Editing a minibinder against an MmcQ/YjbR family protein

The starting design is a 70-residue, three-helix minibinder that lays its third helix across the strands of its target, an MmcQ/YjbR family DNA-binding protein from Polyangiaceae. All structures and binding outcomes here are computed predictions, not measurements.

Target sequence: MQGPGGILERFRAICMSLPEATEVLAWGHPTFRVKDKIFAGIGGKNGVWSFGVKTTLEMQAGLVATDPRFTIAKYVGKHGWVDVRIDEQKDGPVDWNEVRALVVGSYKMIAPKALASRVED

Starting design: MPETKEDALKRLKRLLKLAKEVGMDDSIIRLVEEFIEIVEKNEGSPFILFYILVGIEILAPEVDERMRKR

Backbone model:
């Protein structure tokens, strides 16, 4: 599936590069899992996307306080989840190094230590 | 294997039943009931289902823990 600028495909590539990552479609939207636990998901249409990842509560608070692209996730925000807007018309080109850092951070919080230790920052 | 609306409802209804049996807080019971309602009505933004699924993954181990202690 292609989106504007290949946003979905690049996000998928980042997630699927991680050890034992799997993709499961939930109501047509990709979710990414390690050992059956969700570490990221992405959804959107018409060039506007958002993705969800887990962070520490400290990082979540800092991101949301300083950057309007980040909001506290519904229902699970108290567990460190953030919603991240991707809208190139509004925010400019996607910083894919930032996206990777967020996804890797979430993966490392959720994956078993043996798998997480194999991932270079 | 794609996760369907029907799969999500089955998981949520089982979770609700077990949560009630083990006496989880009313706020948790109401949250799971809200998830069921959203899924049944096919309501929500692009990410509502995603965060419901994450919510299930957070709640299920807590319910399982209580089941082991009864």
């Amino acid at each position: 599936m292609q989106g504007p600028g290949g946003i979905l495909e690049r996000f998928r590539a980042i997630c699927m590069s991680l050890p034992e990552a799997t993709e499961v479609l939930a109501w047509g939207h990709p979710t990414f899992r390690v050992k059956d636990k969700i570490f990221a998901g992405i959804g959107g249409k018409n060039g506007v996307w958002s993705f969800g990842v887990k962070t520490t509560l400290e990082m979540q608070a800092g991101l949301v306080a300083t950057d309007p692209r980040f909001t506290i996730a519904k229902y699970v925000g108290k567990h460190g989840w953030v919603d991240v807007r991707i809208d190139e018309q509004k925010d400019g080109p996607v910083d894919w190094n930032e996206v990777r850092a967020l996804v890797v951070g979430s993966y490392k919080m959720i994956a078993p230590k043996a798998l997480a230790s194999r991932v270079e920052d | 294997m794609p996760e369907t609306k029907e799969d999500a409802l089955k998981r949520l209804k089982r979770l609700l039943k077990l949560a009630k049996e083990v006496g989880m807080d009313d706020s948790i019971i109401r949250l799971v009931e809200e998830f069921i309602e959203i899924v049944e009505k096919n309501e929500g933004s692009p990410f509502i289902l995603f965060y419901i699924l994450v919510g299930i993954e957070i709640l299920a181990p807590e319910v399982d823990e209580r089941m082991r202690k009864r």

On binder helix 3, Phe47, Phe50, Tyr51 and Val54 cover a largely nonpolar target surface that includes Ile38, Gly41, Phe51 and Trp81. Target loops flank this patch: Trp27 meets binder Lys5, Val39 and Leu49, while Tyr75 meets binder Phe35 and Ile48. Near the binder's N-terminus, Glu3 pairs its backbone with the target's. This design is the first baseline.

1. Lys5→Arg/Leu31→Phe changes a lysine resting on target Trp27 and a helix 2 leucine that grazes target Tyr75. All told, the variant is predicted to bind the target more weakly than the baseline. Arg5 only brushes Trp27 and Phe31 hardly reaches target Lys78, although binder Pro46 gains contact with target His29. Neither larger side chain finds much to hold, but their effects cannot be separated here.

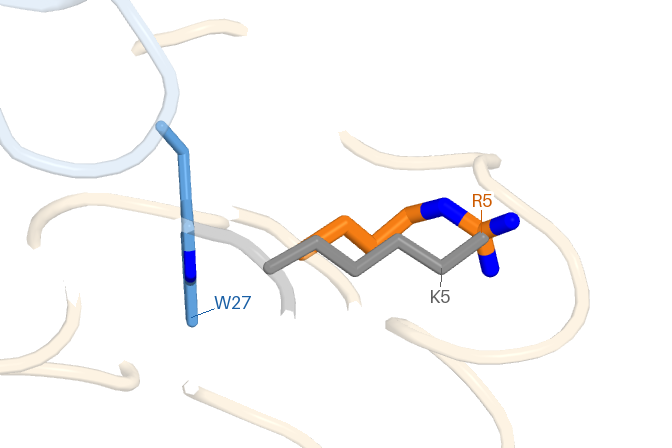
Lys5→Arg beside target Trp27, with the old side chain gray, the new one orange and the target blue. Throughout, dashed lines are the polar contacts of just the one model drawn; the description keeps to bonds found in a majority of the models.

2. Glu3→Arg/Leu31→Glu alters the same leucine and a loop glutamate that touches target Ala26 and makes backbone hydrogen bonds with target Leu25 and Trp27. In the model, the pair renders the binder less sticky toward the target. Glu31 forms a salt bridge with target Lys78, but Arg3 keeps only the bond to Trp27. Binder Val39 also leaves Trp27 as Leu53 meets it. The salt bridge may not repay the looser backbone pairing.

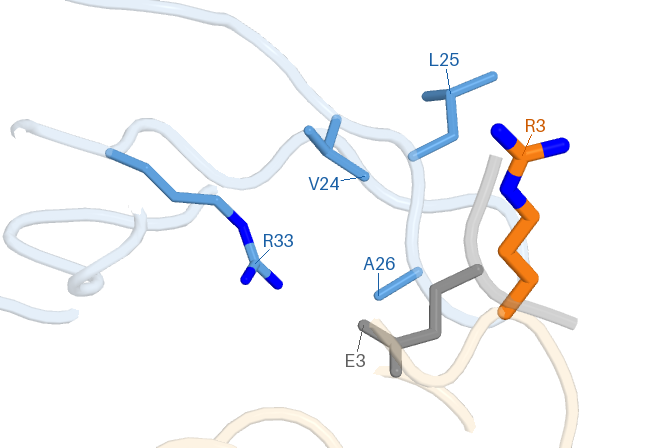
Glu3→Arg with target Val24, Leu25, Ala26 and Arg33.

3. Ile48→Met/Ile52→Leu edits helix 3, where Ile48 lies against target Lys74 and Tyr75 and Ile52 skims Tyr75. Bottom line on this pair: poorer predicted binding. Met48 retains only Lys74, Leu52 stays marginal, and binder Glu3 loses its backbone bond to target Trp27. Reduced cover of the Tyr75 ring is a plausible cost, though neither edit is tested alone.

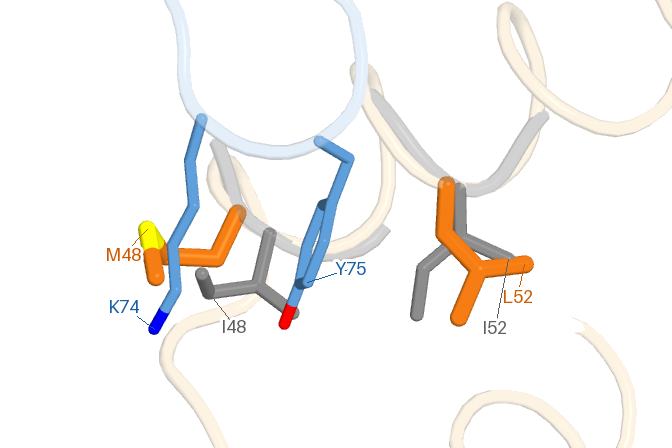
Ile48→Met/Ile52→Leu with target Lys74 and Tyr75.

4. Lys5→Leu/Phe50→His replaces the lysine on target Trp27 and a ring nestled among target Thr31, Ile38, Ala40, Gly41, Gly52 and Trp81. Once these edits are introduced, the design is predicted to become a much weaker binder. It cannot be placed reliably on the target, so its contacts are unknown. Burying a polar imidazole in a nonpolar hollow is the likelier problem, but Leu5 may contribute.

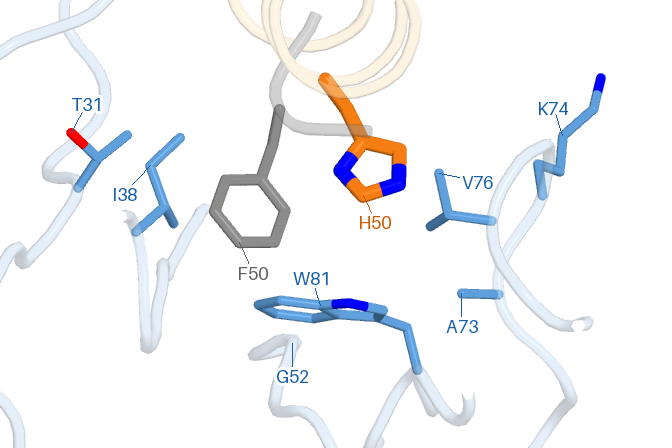
Phe50→His, laid onto the baseline pose, with target residues including Thr31, Ile38 and Trp81.

5. Glu3→Met returns to the residue whose backbone pairs with target Leu25 and Trp27. The variant keeps its predicted affinity, and the baseline stands. Met3 preserves the pairing and the contact with target Ala26, suggesting that the main chain matters more here than the negative charge.

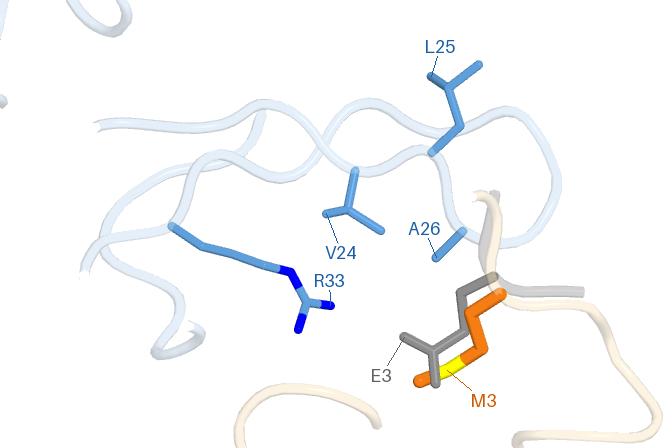
Glu3→Met with target Val24, Leu25, Ala26 and Arg33.

6. Leu53→Phe enlarges a helix 3 residue in faint contact with target Ala26, Arg33 and Ile38. All told, the variant is expected to bind more weakly. The ring settles against Ala26, and binder Pro46 meets target His29. These added contacts do not explain the loss.

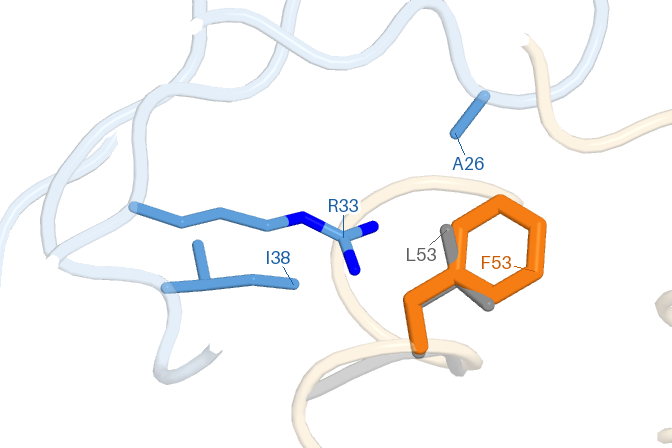
Leu53→Phe with target Ala26, Arg33 and Ile38.

7. Lys17→Arg changes a helix 1 residue with no lasting target contact. In the model, it renders the binder stickier toward the target, and this design becomes the baseline. Arg17 also stays clear of the target. Binder Pro46 gains target His29, but it does so in weaker designs too, so the contacts leave the improvement unexplained.

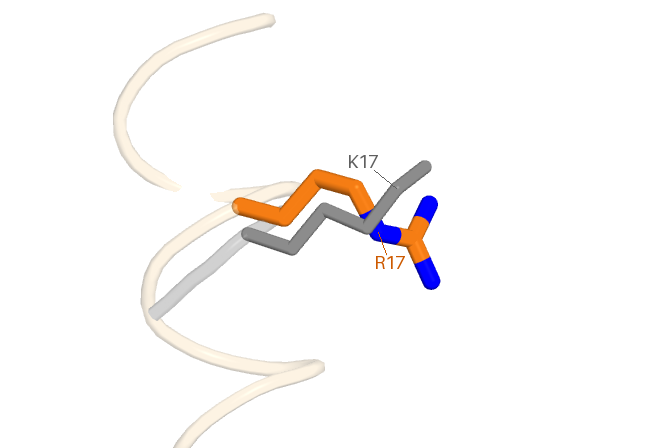
Lys17→Arg, with no target residue near enough to draw.

8. Val54→Phe replaces a small helix 3 side chain seated against target Ile38, Val76 and Trp81. Bottom line on this edit: far poorer predicted binding. No dependable bound arrangement emerges. The space probably fits valine closely, so a rigid ring could keep the whole helix from seating.

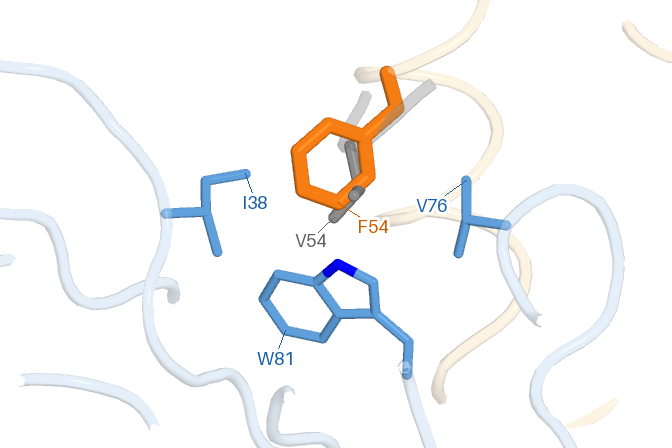
Val54→Phe with target Ile38, Val76 and Trp81.

9. Tyr51→Phe removes a hydroxyl that hydrogen-bonds to target Asp83 and the Val82 backbone, from a ring touching target Ala73, Val76 and Trp81. Once it is introduced, the design becomes a weaker binder in the model. Phe51 stays well packed but cannot make those bonds, and binder Glu3 loses a salt bridge with target Arg33. Either loss may matter in this particular baseline.

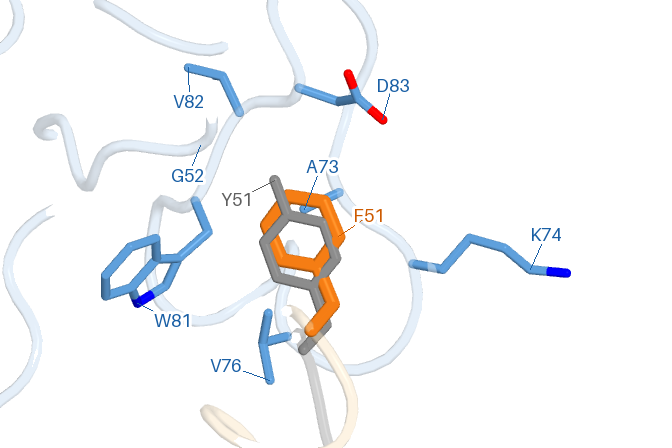
Tyr51→Phe with target residues including Trp81, Val82 and Asp83.

10. Phe47→Met changes a ring early in helix 3 that lies on target Ile42, Gly43, Ser50 and Phe51. The variant gains a great deal of predicted affinity and becomes the baseline. Met47 touches the same residues, while binder Tyr51 trades target Trp81 for Lys74. A flexible, nonpolar chain may follow this strand surface better than a flat ring, letting the helix settle differently.

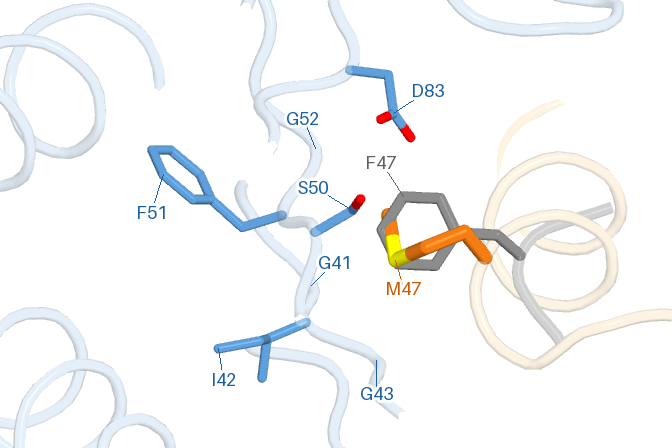
Phe47→Met with target residues including Ile42, Gly43, Ser50 and Phe51.

11. Tyr51→Glu replaces the ring that now contacts target Gly52, Ala73, Lys74 and Val76 and hydrogen-bonds to target Asp83. All told, the variant is predicted to bind about as well as the baseline and is not kept. Glu51 hydrogen-bonds to the backbone of target Lys74, Tyr75 and Val76. Those bonds may offset both repulsion from nearby Asp83 and some lost packing by binder Met47 and Ile52.

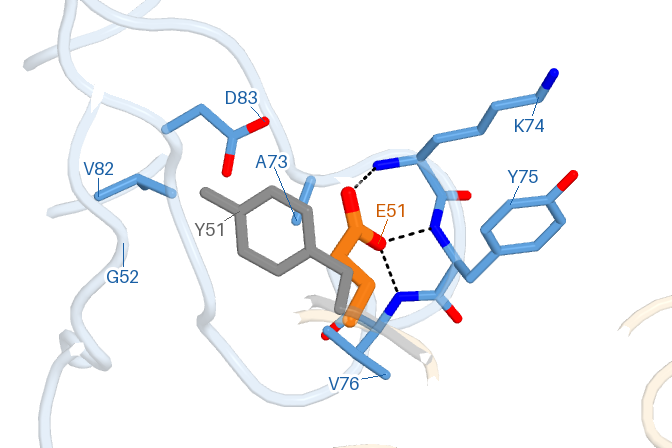
Tyr51→Glu with target residues including Lys74, Tyr75, Val76 and Asp83.

12. Ala8→Ile/Glu57→Asp edits helices 1 and 3. Ala8 touches target Trp27, while Glu57 lies against target Lys37 and Ile38 and hydrogen-bonds to the latter's backbone. In the model, the pair renders the binder stickier, and both edits enter the baseline. Ile8 rests on target Ala26, binder Asn42 reaches Trp27, and Asp57 keeps its hold on Ile38. Better filling beside the Trp27 loop or a shorter, less mobile acid could help, despite binder Arg11 nearing the like charge of target Arg33. Neither edit can take sole credit.

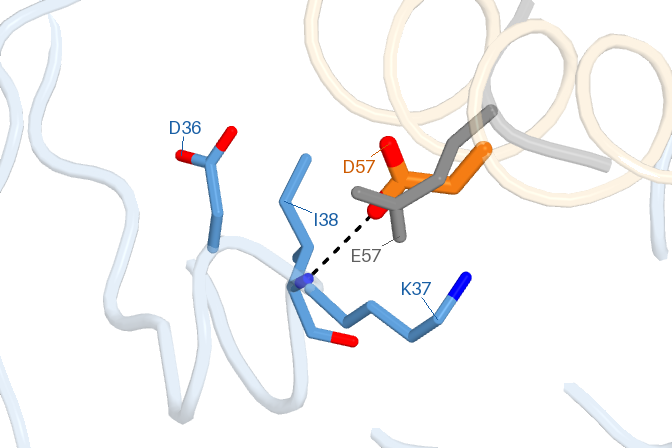
Glu57→Asp with target Asp36, Lys37 and Ile38.

13. Met1→Ser shrinks the first residue, which only grazes target Val24. Bottom line: predicted binding is essentially unaffected, and the baseline stays. Ser1 is just as peripheral, so there is probably little to gain or lose.

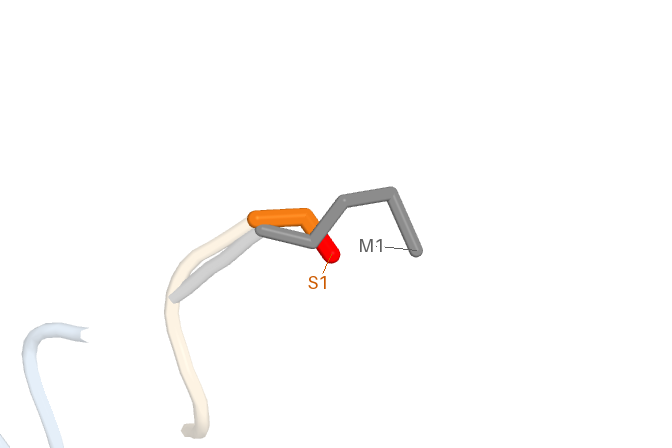
Met1→Ser, with no target residue near enough to draw.

14. Tyr51→Phe recurs on the current baseline, where the hydroxyl again bonds to target Asp83 and the Val82 backbone. Once it is introduced, the binder is predicted to be neither tighter nor weaker, and tyrosine stays. Phe51 loses the bonds and exchanges target Lys74 for Trp81. The contrast with design 9 suggests that the intervening edits make the hydroxyl dispensable.

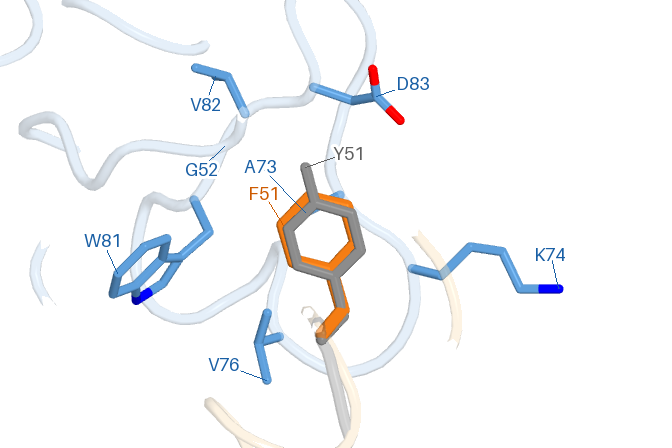
Tyr51→Phe with target residues including Lys74, Trp81, Val82 and Asp83.

15. Pro2→Asn alters a loop residue that brushes target Leu25. The variant roughly keeps its computed affinity and is not adopted. Asn2 remains marginal, while binder Met1 gains a backbone hydrogen bond with Leu25 and Met47 reaches target Gly43. A bond at a mobile chain end may be worth little.

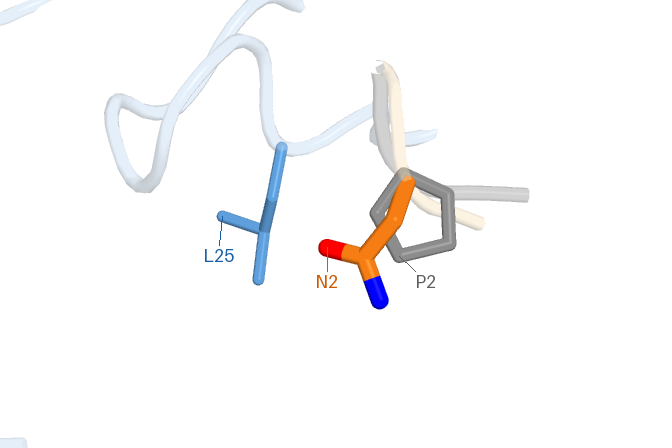
Pro2→Asn with target Leu25.

16. Pro46→Ala changes the residue at the head of helix 3 that leans on target His29. All told, the variant is expected to bind much as before, so proline stays. Ala46 maintains the contact, which apparently does not require the proline ring.

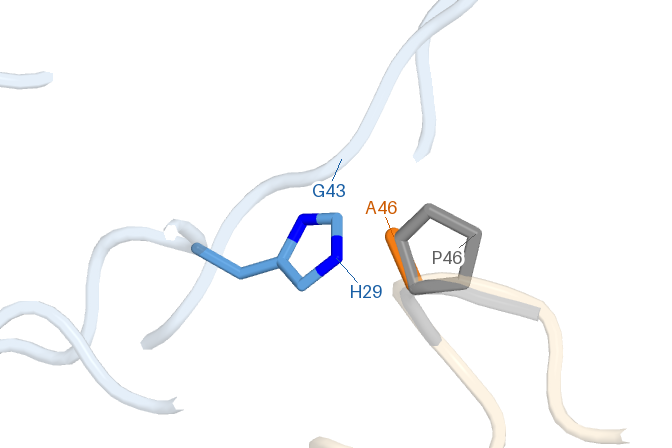
Pro46→Ala with target His29 and Gly43.

17. Ser27→Glu adds a charge to helix 2 at a position without persistent target contact. In the model, it renders the binder no more or less sticky, and the baseline holds. Glu27 finds no steady partner on the target either, which likely accounts for the result.

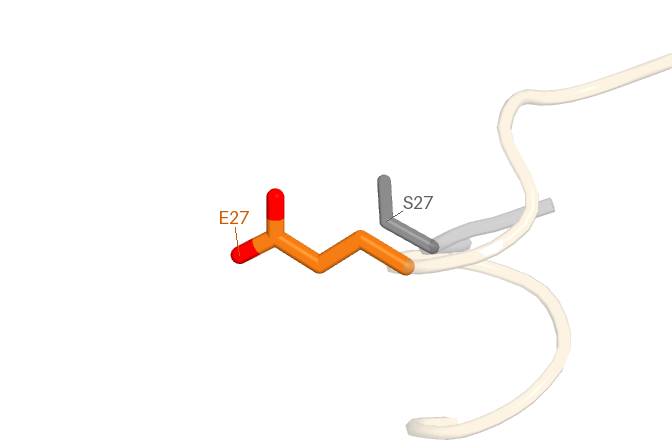
Ser27→Glu, with no target residue near enough to draw.

18. Leu49→Ile moves the branch point of a helix 3 side chain lying against target Trp27. Bottom line: predicted binding is about the same, and leucine stays. Ile49 still meets the indole, which seems to accept either aliphatic shape.

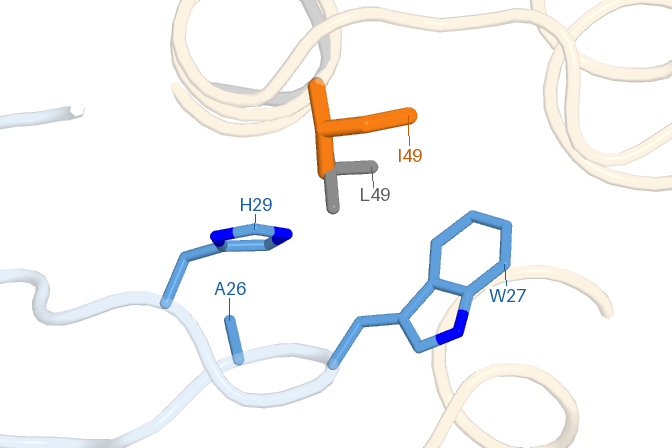
Leu49→Ile with target Ala26, Trp27 and His29.

19. Lys5→Arg, now alone, replaces the lysine resting on target Trp27. The variant keeps its predicted affinity and is not carried forward. Arg5 also lies on the ring, as long cationic side chains often do. This hints that Leu31→Phe is the costly edit in design 1, though the baselines differ.

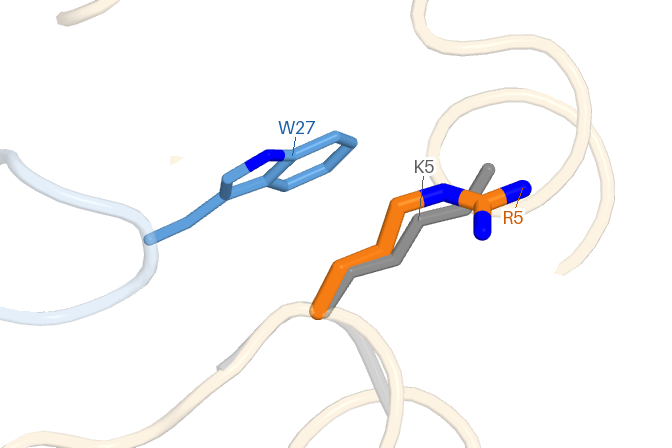
Lys5→Arg with target Trp27.

The best overall is design 12, which carries Ala8→Ile/Lys17→Arg/Phe47→Met/Glu57→Asp. Its interface is modelled with confidence, and it is predicted to bind far better than the starting design.

Final design: MPETKEDILKRLKRLLRLAKEVGMDDSIIRLVEEFIEIVEKNEGSPMILFYILVGIDILAPEVDERMRKR

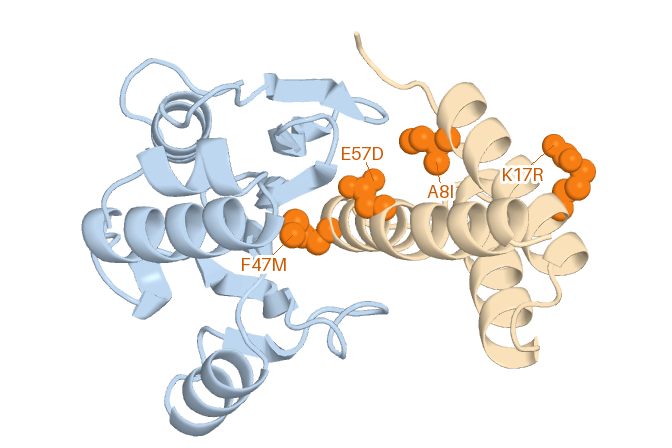
The final complex, with the target pale blue, the binder pale orange and side chains that differ from the start as orange spheres.

The predictions favor a binder whose third helix fits the target's strands closely with nonpolar side chains: flexible methionine at 47, phenylalanine at 50 and compact valine at 54. Binder position 51 is more permissive, since phenylalanine or glutamate can match tyrosine in later baselines. Aspartate at 57, bonded to the target's Ile38 backbone, is favored together with isoleucine at 8, and arginine at 17 helps for no reason the contacts reveal.

At the edges, the predictions favor keeping binder residue 3 paired with the backbone of target Leu25 and Trp27, covering Trp27 with lysine or arginine at 5 and leucine or isoleucine at 49, and keeping binder Ile48 against target Tyr75. They argue against phenylalanine at binder position 53 and especially at 54. On the less certain evidence of paired edits, they also disfavor histidine at 50 and phenylalanine or glutamate at 31.